The target was the hemolysin-type calcium-binding repeat-containing protein from Nitrosomonas.

Target sequence: MSISIDDESTGQDDFIGDDNNDHFHAGDGDNTLTGGGGDDGLDGGAGNDVLTGDLGNDVLIGGEGNDNLNGGDGDDHLDGGEGDDVLIGDLGDDVLHAGGGNDDLTGGAGNDQFSFYAAGNFTVQDFDASADLLVFESDSTGIDSLEKLLSEISSFEDTSEGVVVHFVNDVASITLIGIQSNDLSADMVGFS

Starting nanobody, numbered sequentially along its chain: QVQLVESGGGLVQPGGSLRLSCAASGRNVNDRSMNWVRQPPGKGLEWVSGIRKNGDHTVYADSVEGRFTIIRDNDKKMVYLQMTSLKTEDTAVYYCAKDVPLPNLYTGGFGSEGQGTQVTVSS

Modelled complex:
């Protein structure tokens, strides 16, 4: 039996699912949501939330605030939302939507997508050039081609940690840890 | 250390098709992104298309997207460029190339390694 909770309270709450497909919508406040088994939907709402999908193909939405999202096993969809978020896909083929703010993204094992739709400073901790993609969401960014992408990049800055891709007007940066500019290739990029 | 030999070029009319081949040899050739680049008459190199080492993701220059398809066969160490709906502006010497850096894609800061194969599109 799936669990479905829509809680508008403002307190710190713990929401723990079972092995079925669960749906949690926490309200305001710093909440902890755990999906358990099954394909779950977790929405933190406002506040600094901790979301864990665990097993199954989960959808995790941080919302407003500085959130911590872990997809777990399975093919998960994570959206940080607003604020400075930490997104971990873990095992499986995951989609990590950074959102706005200064976000920290780890795809984990599998073929992962790091998807960008808002302004911010993003760090990709473990980009795998043979499996992962940097995806630019065309409707929100206006970037629908490689030519448009390169016209929106002001510089590639190689640092001891990795390459920092700077966008024009300082609207965004993407740091790829462990990768230098000469290691970037067009086949690491996609558009949605 | 990687040797690349292009073939399959020729004279074709606008709207026609050609399939270019790149025979690759050398150490770890299958571990690399592979690309097609071209040099139109009197111009520098321009990037055409790229494909990841396992073949699961392909990318194209805007001018060829929808008309060209890049394919790799790692068992045979071959890379192909299937070209359709050819236009006169596709006239160029075509080269395959390994590992073209993204920052250099439209600045021409990459080199060709083979002799290339001539494609001429003319009515």
């Amino acid at each position: 039996m799936s669990i479905s909770i829509d809680d508008e309270s403002t307190g710190q709450d713990d929401f723990i699912g079972d092995d079925n497909n669960d749906h949690f919508h926490a309200g305001d406040g710093d909440n902890t949501l755990t999906g358990g088994g099954g394909d779950d939907g977790l929405d933190g709402g406002a506040g600094n939330d901790v979301l864990t999908g665990d097993l199954g193909n989960d959808v995790l939405i941080g919302g407003e605030g500085n959130d911590n999202l872990n997809g777990g096993d399975g093919d998960d969809h994570l959206d940080g939302g607003e604020g400075d978020d930490v997104l971990i896909g873990d095992l499986g083929d995951d989609v990590l939507h950074a959102g706005g703010g200064n976000d920290d993204l780890t795809g984990g094992a599998g073929n992962d997508q790091f998807s960008f739709y808002a302004a911010g400073n993003f760090t990709v901790q473990d980009f795998d050039a043979s499996a992962d993609l940097l995806v630019f969401e065309s409707d929100s960014t206006g970037i629908d081609s490689l030519e448009k992408l390169l016209s929106e990049i002001s510089s590639f800055e190689d640092t001891s940690e990795g390459v920092v891709v700077h966008f024009v007007n300082d609207v965004a940066s993407i740091t790829l840890i462990g990768i230098q500019s000469n290691d970037l290739s067009a086949d690491m990029v996609g558009f949605s | 250390q990687v040797q690349l030999v292009e073939s399959g070029g020729g004279l074709v009319q606008p709207g026609g098709s050609l399939r270019l081949s790149c025979a690759a040899s050398g150490r770890n050739v299958n571990d690399r992104s592979m690309n097609w680049v071209r040099q139109p008459p009197g111009k520098g190199l321009e990037w055409v298309s790229g494909i990841r080492k396992n073949g699961d993701h392909t990318v194209y220059a805007d001018s060829v997207e929808g008309r060209f398809t890049i394919i790799r066969d790692n068992d045979k160490k071959m890379v192909y460029l299937q070209m359709t709906s050819l236009k006169t502006e596709d006239t160029a010497v075509y080269y395959c190339a390994k590992d073209v850096p993204l920052p250099n894609l439209y600045t021409g800061g990459f080199g060709s390694e083979g002799q290339g194969t001539q494609v001429t599109v003319s009515s």

All structures and binding effects described here were predicted by computation, and none was measured experimentally.

## Variant 1: isoleucine at 102

With isoleucine in place of the binder's Leu102, predicted binding was much weaker. The leucine had rested against target Leu150, Phe156, Leu184, Ser185 and Ala186, with a main-chain hydrogen bond to Leu184. The variant had no reliable bound arrangement. Isoleucine matches leucine in size but branches closer to the backbone, which suggested that this largely nonpolar patch was selective for shape. The starting design remained the parent sequence, the best so far and the basis for the next edit.

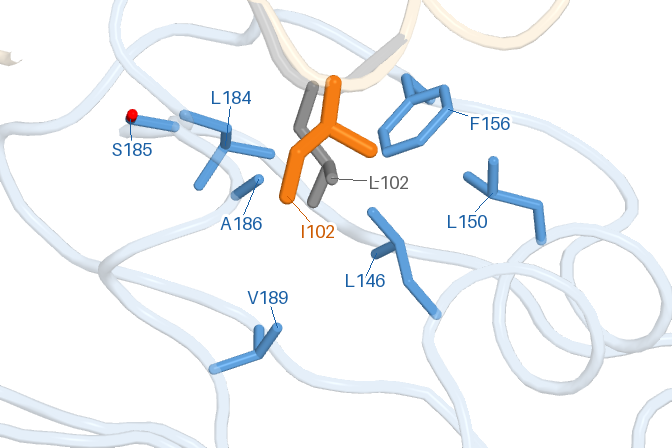
Isoleucine (orange) in place of Leu102 (gray), with target residues including Leu150, Phe156 and Leu184 in blue. Here and below, any dashes link polar atoms that lie close in one sampled model; only those that persist from model to model count as bonds in the text.

## Variant 2: phenylalanine at 102

Phenylalanine in place of Leu102 was predicted to be strongly deleterious and was not kept. Again the binder could not be placed on the target with confidence. A rigid ring may have been too bulky for the space that leucine filled, and the two replacements together implied that hydrophobicity alone was insufficient here.

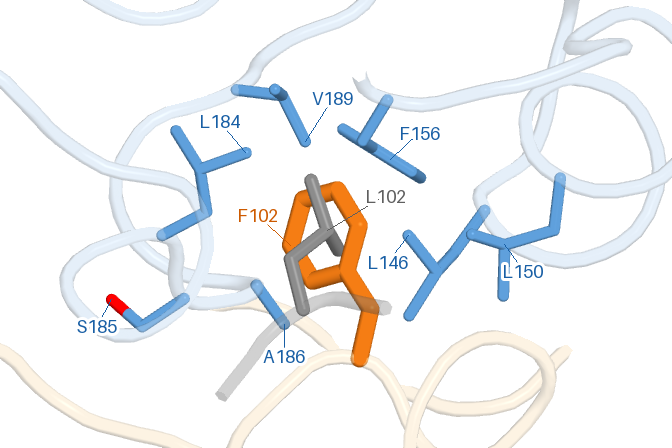
Phenylalanine in place of Leu102, shown with target Leu146, Leu150, Phe156 and Leu184.

## Variant 3: alanine at 100

The modelled interface deteriorated sharply with alanine in place of Val100, so valine stayed. It had only grazed target Leu184 and Ser185, yet the variant yielded no dependable complex. Such light contacts did not explain the loss. One possibility was that valine supported the conformation of the binder loop carrying Leu102.

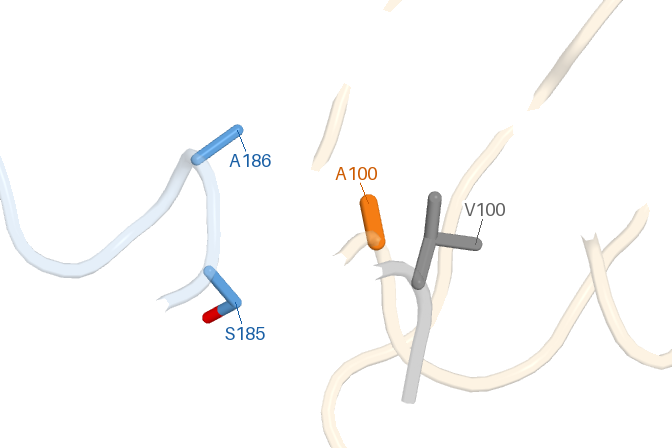
Alanine in place of Val100, beside target Ser185 and Ala186.

## Variant 4: alanine at 104

Alanine in place of Asn104 was predicted to strengthen binding, and this variant became the parent sequence. Neither residue touched the target consistently, but their neighbours changed partners. Binder Tyr106 left target Glu147, settled against Ile153 and gained hydrogen bonds to the backbone of Ile153 and Ser154, while binder Leu105 lost its packing against target Leu150. The benefit therefore appeared indirect: a small nonpolar residue may have let the loop present its tyrosine to the target's main chain.

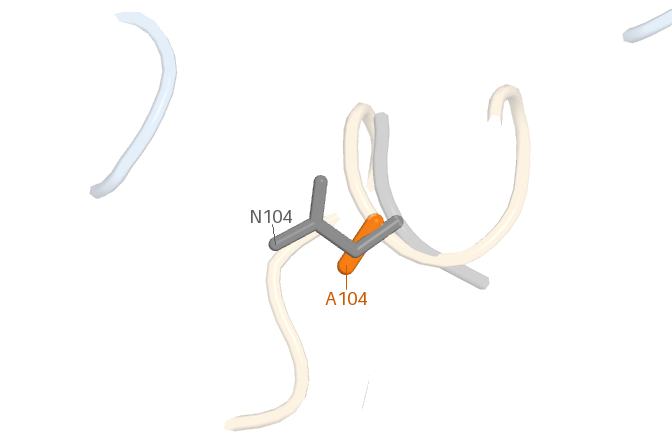
Alanine in place of Asn104, with no target residue near enough to be drawn.

## Variant 5: histidine at 53

Histidine in place of Lys53 was predicted to be neutral. Like lysine, it lay against target Ser130, and it added a hydrogen bond to that residue's backbone. Meanwhile, binder Arg52 lost contact with target Leu133. The changes may have offset each other, or the new bond may have offered little over a bond to water. The parent sequence kept its lysine.

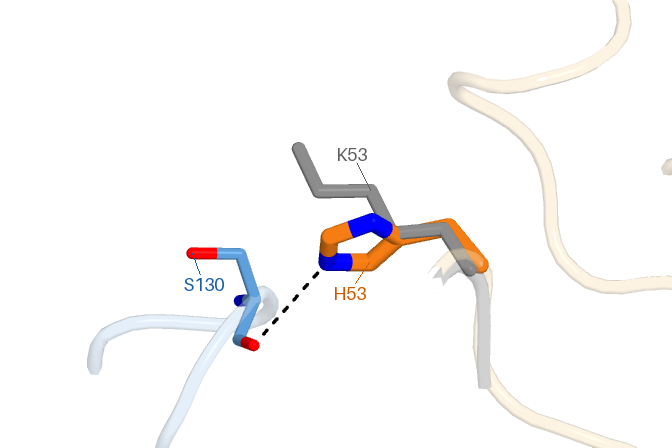
Histidine in place of Lys53, next to target Ser130.

## Variant 6: positions 102 and 103

Combining phenylalanine in place of Leu102 with tryptophan in place of Pro103 made predicted binding far weaker, and neither edit was retained. The proline had contacted target Phe156 and Ser181, adjoining the patch occupied by the leucine. With both aromatic residues present, no credible binding geometry emerged. Phenylalanine alone had already been damaging in variant 2, so the result said little about tryptophan.

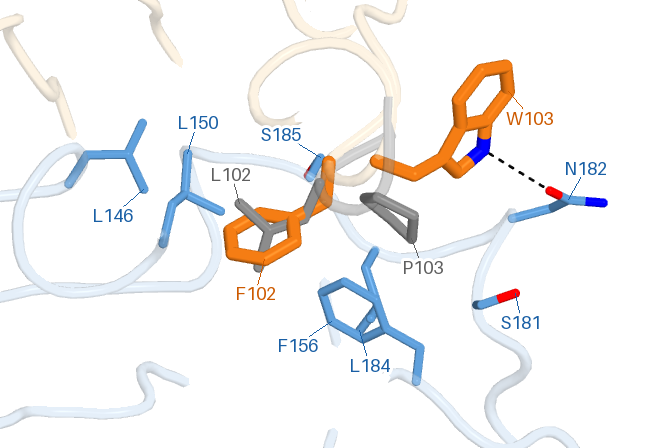
Phenylalanine in place of Leu102 and tryptophan in place of Pro103, with target Leu150, Phe156, Ser181 and Leu184.

## Variant 7: valine at 103

The modelled interface improved with valine in place of Pro103, and the edit joined Ala104 in the parent sequence. Valine met the same target residues as proline, Phe156 and Ser181. Elsewhere, packing was lost between binder Arg52 and target Leu133, binder Leu102 and target Ser185, and binder Tyr106 and target Leu150. The contacts thus did not account for the gain. Valine may have preserved a nonpolar surface against Phe156 while freeing the backbone from proline's ring.

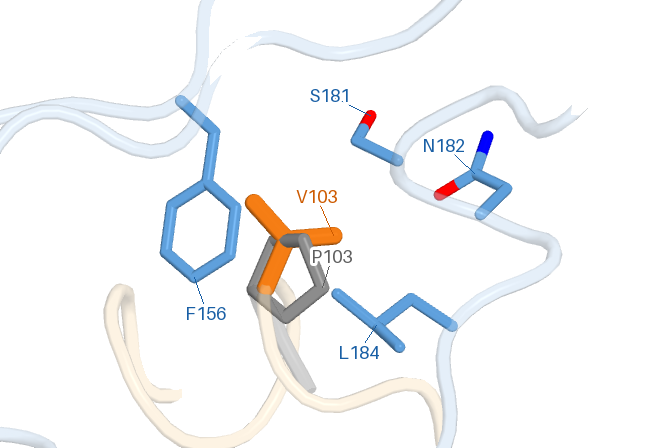
Valine in place of Pro103, with target Phe156, Ser181, Asn182 and Leu184.

## Variant 8: positions 52 and 103

Serine in place of Arg52, together with isoleucine in place of Val103, was predicted to weaken binding. The arginine had reached across the target's loops, hydrogen-bonding to the backbone of Ala129 and Asp132 and lying against Ser130, Ala131 and Asp187. Its own backbone had also bonded to Asp187. Serine kept only a marginal contact with that aspartate, whereas isoleucine retained both of valine's partners.

Binder Lys53 gained packing against target Ser130, and binder His57 a hydrogen bond to the backbone of target Asp187, but these evidently did not compensate. The pair was discarded.

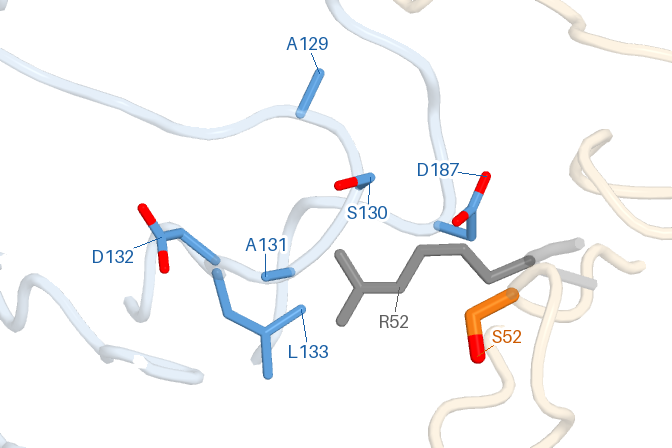
Serine in place of Arg52, with target Ala129, Ser130, Ala131, Asp132 and Asp187.

## Variant 9: isoleucine at 103

On its own, isoleucine in place of Val103 left predicted binding essentially unchanged, and valine was kept. Both side chains sat against target Phe156 and Ser181, so the extra carbon found no new partner. This result pointed to the removal of Arg52 as the likely cause of the loss in variant 8.

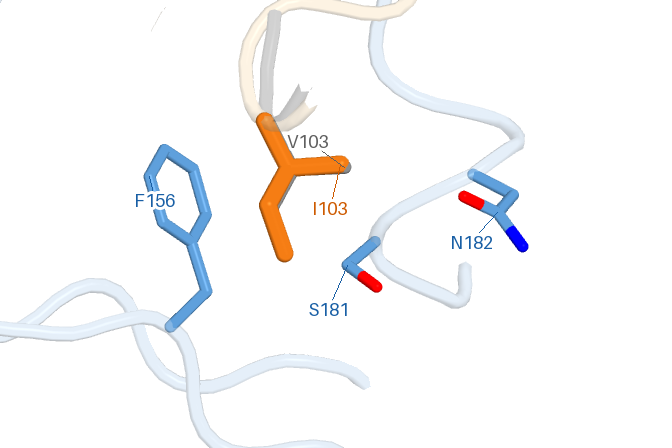
Isoleucine in place of Val103, near target Phe156, Ser181 and Asn182.

## Variant 10: arginine at 33

Arginine in place of Ser33 was predicted to weaken binding greatly and was not adopted. Serine had made a hydrogen bond to target Asp187. Arginine formed a salt bridge with that aspartate, hydrogen-bonded to target Ser185 and the backbone of Ala129, and pressed against Ser185, Asp187 and Met188. Binder Leu102 also regained contact with target Ser185.

These richer contacts did not explain the outcome. Confining a long, charged side chain and stripping away its water may have cost more than the new interactions returned.

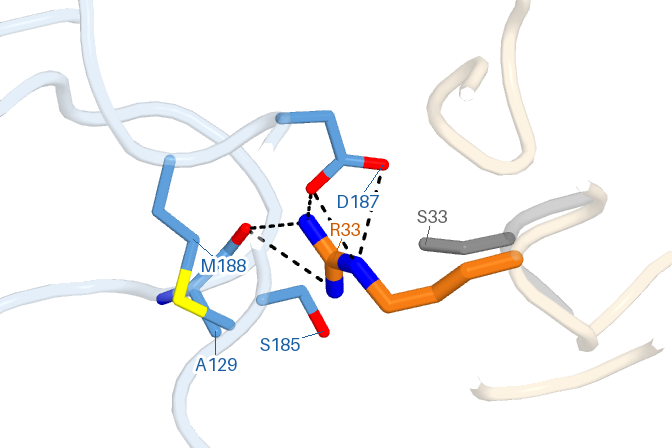
Arginine in place of Ser33, among target Ala129, Ser185, Asp187 and Met188.

## Variant 11: histidine at 51

Predicted binding was weaker with histidine in place of Ile51, leaving the parent sequence as it was. Either residue only brushed target Asp187, but the surrounding contacts shifted. Binder Arg52 traded its packing against target Ser130 and Ala131 for Met188, and binder Val59 lost target Ala186. Binder Lys53 gained contact with target Ser130, and binder Val100 formed a main-chain hydrogen bond with target Ala186. Isoleucine may have served mainly to support the binder's fold and position the adjacent arginine.

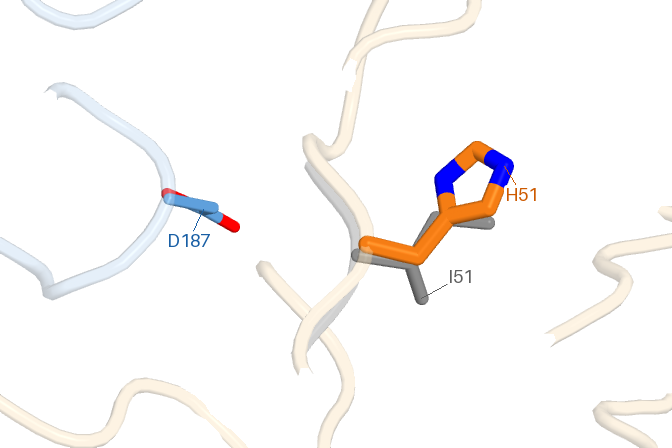
Histidine in place of Ile51, shown with target Asp187.

## Variant 12: positions 33 and 52

With glycine in place of Ser33 and leucine in place of Arg52, the modelled interface deteriorated. Glycine gave up serine's hydrogen bond to target Asp187, and leucine touched target Leu133 but reproduced none of arginine's bonds. Binder Asn35 picked up a hydrogen bond to target Asp187, and binder Lys53 bonded to and lay against target Ser130. However, binder His57, Val59 and Asp62 lost packing against target Asp187, Ala186 and Glu147, respectively.

The substitute polar network seemed a poorer fit, although the effects of the two edits could not be separated. Neither was carried forward.

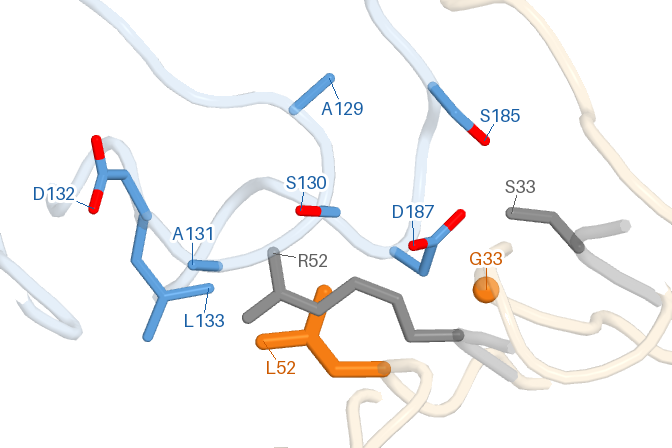
Glycine in place of Ser33 and leucine in place of Arg52, with target Ser130, Asp132, Leu133 and Asp187.

## Variant 13: tyrosine at 52

Tyrosine in place of Arg52 was predicted to be highly deleterious, and arginine remained. The position of the binder on the target became uncertain, so no new contacts could be assigned. A hydroxyl on a stiff ring was probably a poor substitute for arginine's flexible reach to the backbone of target Ala129 and Asp132. The edit also removed a positive charge from an acidic neighbourhood.

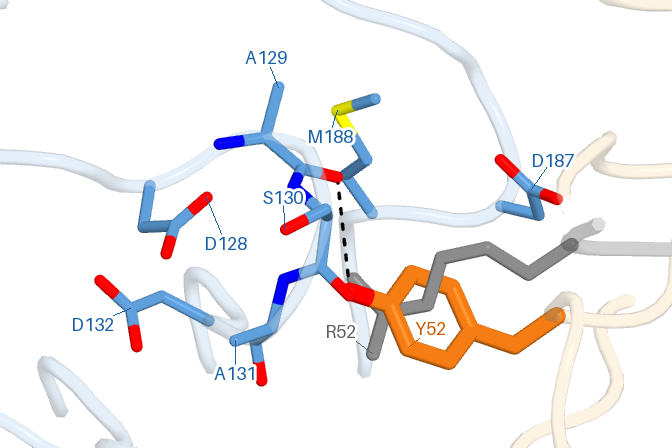
Tyrosine in place of Arg52, with target Asp128, Ala129, Asp132 and Asp187.

## Variant 14: tryptophan at 52

Tryptophan in place of Arg52 made predicted binding much weaker and was not kept. No trustworthy complex was obtained. The serine and leucine variants had lost arginine's hydrogen bonds but still adopted a defined position on the target. The larger penalty for both aromatic residues suggested that their rings also crowded the site.

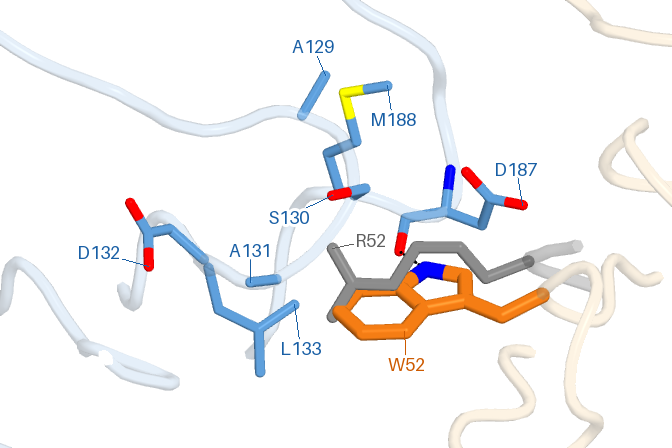
Tryptophan in place of Arg52, with target Ala129, Asp132, Leu133, Asp187 and Met188.

## Variant 15: positions 53 and 105

Histidine in place of Lys53, combined with isoleucine in place of Leu105, was predicted to be beneficial, and both edits were kept. In the parent sequence, lysine had scarcely reached target Ser130, whereas histidine rested against it and bonded to its backbone. Leucine had only skimmed target Leu146, Leu150 and Ala186, whereas isoleucine made steady contact with Leu150. Binder Leu102 and Tyr106 also gained packing against target Leu146 and Leu150, respectively, although binder Arg52 lost its bond to target Ala129 and its contact with Ser130.

Histidine's neutrality in variant 5 made closer nonpolar packing a plausible explanation. That comparison had used an earlier parent sequence, however, and isoleucine was never tried alone at 105, so the gain belonged to the pair.

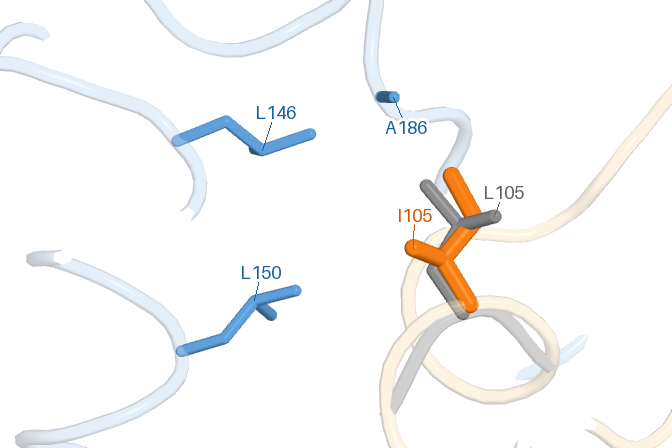
Isoleucine in place of Leu105, with target Leu146, Leu150 and Ala186.

## The final design

Variant 15 was the best design overall, differing from the start by His53, Val103, Ala104 and Ile105. Its predicted binding was far stronger than that of the starting nanobody, and its interface was modelled with confidence.

Final sequence: QVQLVESGGGLVQPGGSLRLSCAASGRNVNDRSMNWVRQPPGKGLEWVSGIRHNGDHTVYADSVEGRFTIIRDNDKKMVYLQMTSLKTEDTAVYYCAKDVPLVAIYTGGFGSEGQGTQVTVSS

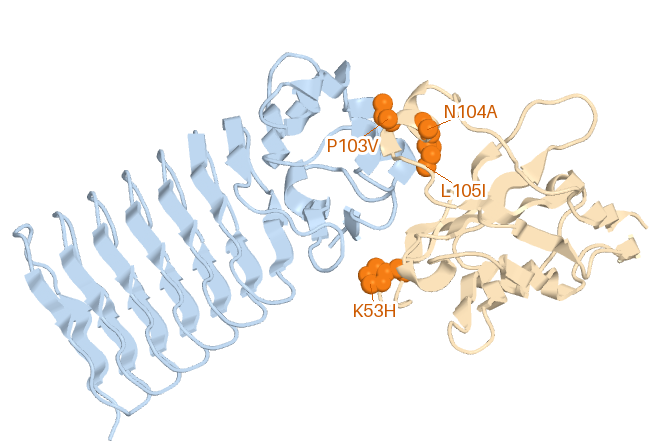
The final complex, with the target in pale blue, the binder in pale orange and the side chains that differ from the start as orange spheres.

## What the predictions favored

At the target's nonpolar patch of Leu146, Leu150, Phe156, Leu184 and Ala186, the predictions favored closely fitting aliphatic side chains: leucine at binder position 102, and valine or isoleucine at 103. Alanine was preferred to asparagine at 104, apparently helping binder Tyr106 bond to the backbone of target Ile153 and Ser154. Isoleucine at 105 was favored together with histidine at 53.

Around target Asp187 and the loop from Ala129 to Asp132, the preference was for hydrogen-bond donors of suitable length, a small serine at binder position 33 and a long arginine at 52. Binder Trp47, His57, Val59, Asp62 and Pro101 also contacted the target but were never varied.

The edits to avoid, on these predictions, were isoleucine or phenylalanine at 102, shorter or aromatic side chains at 52, and arginine at 33 despite its added contacts. Alanine at 100 and histidine at 51 were also disfavored, which argued for preserving Val100 and Ile51 even though they hardly met the target.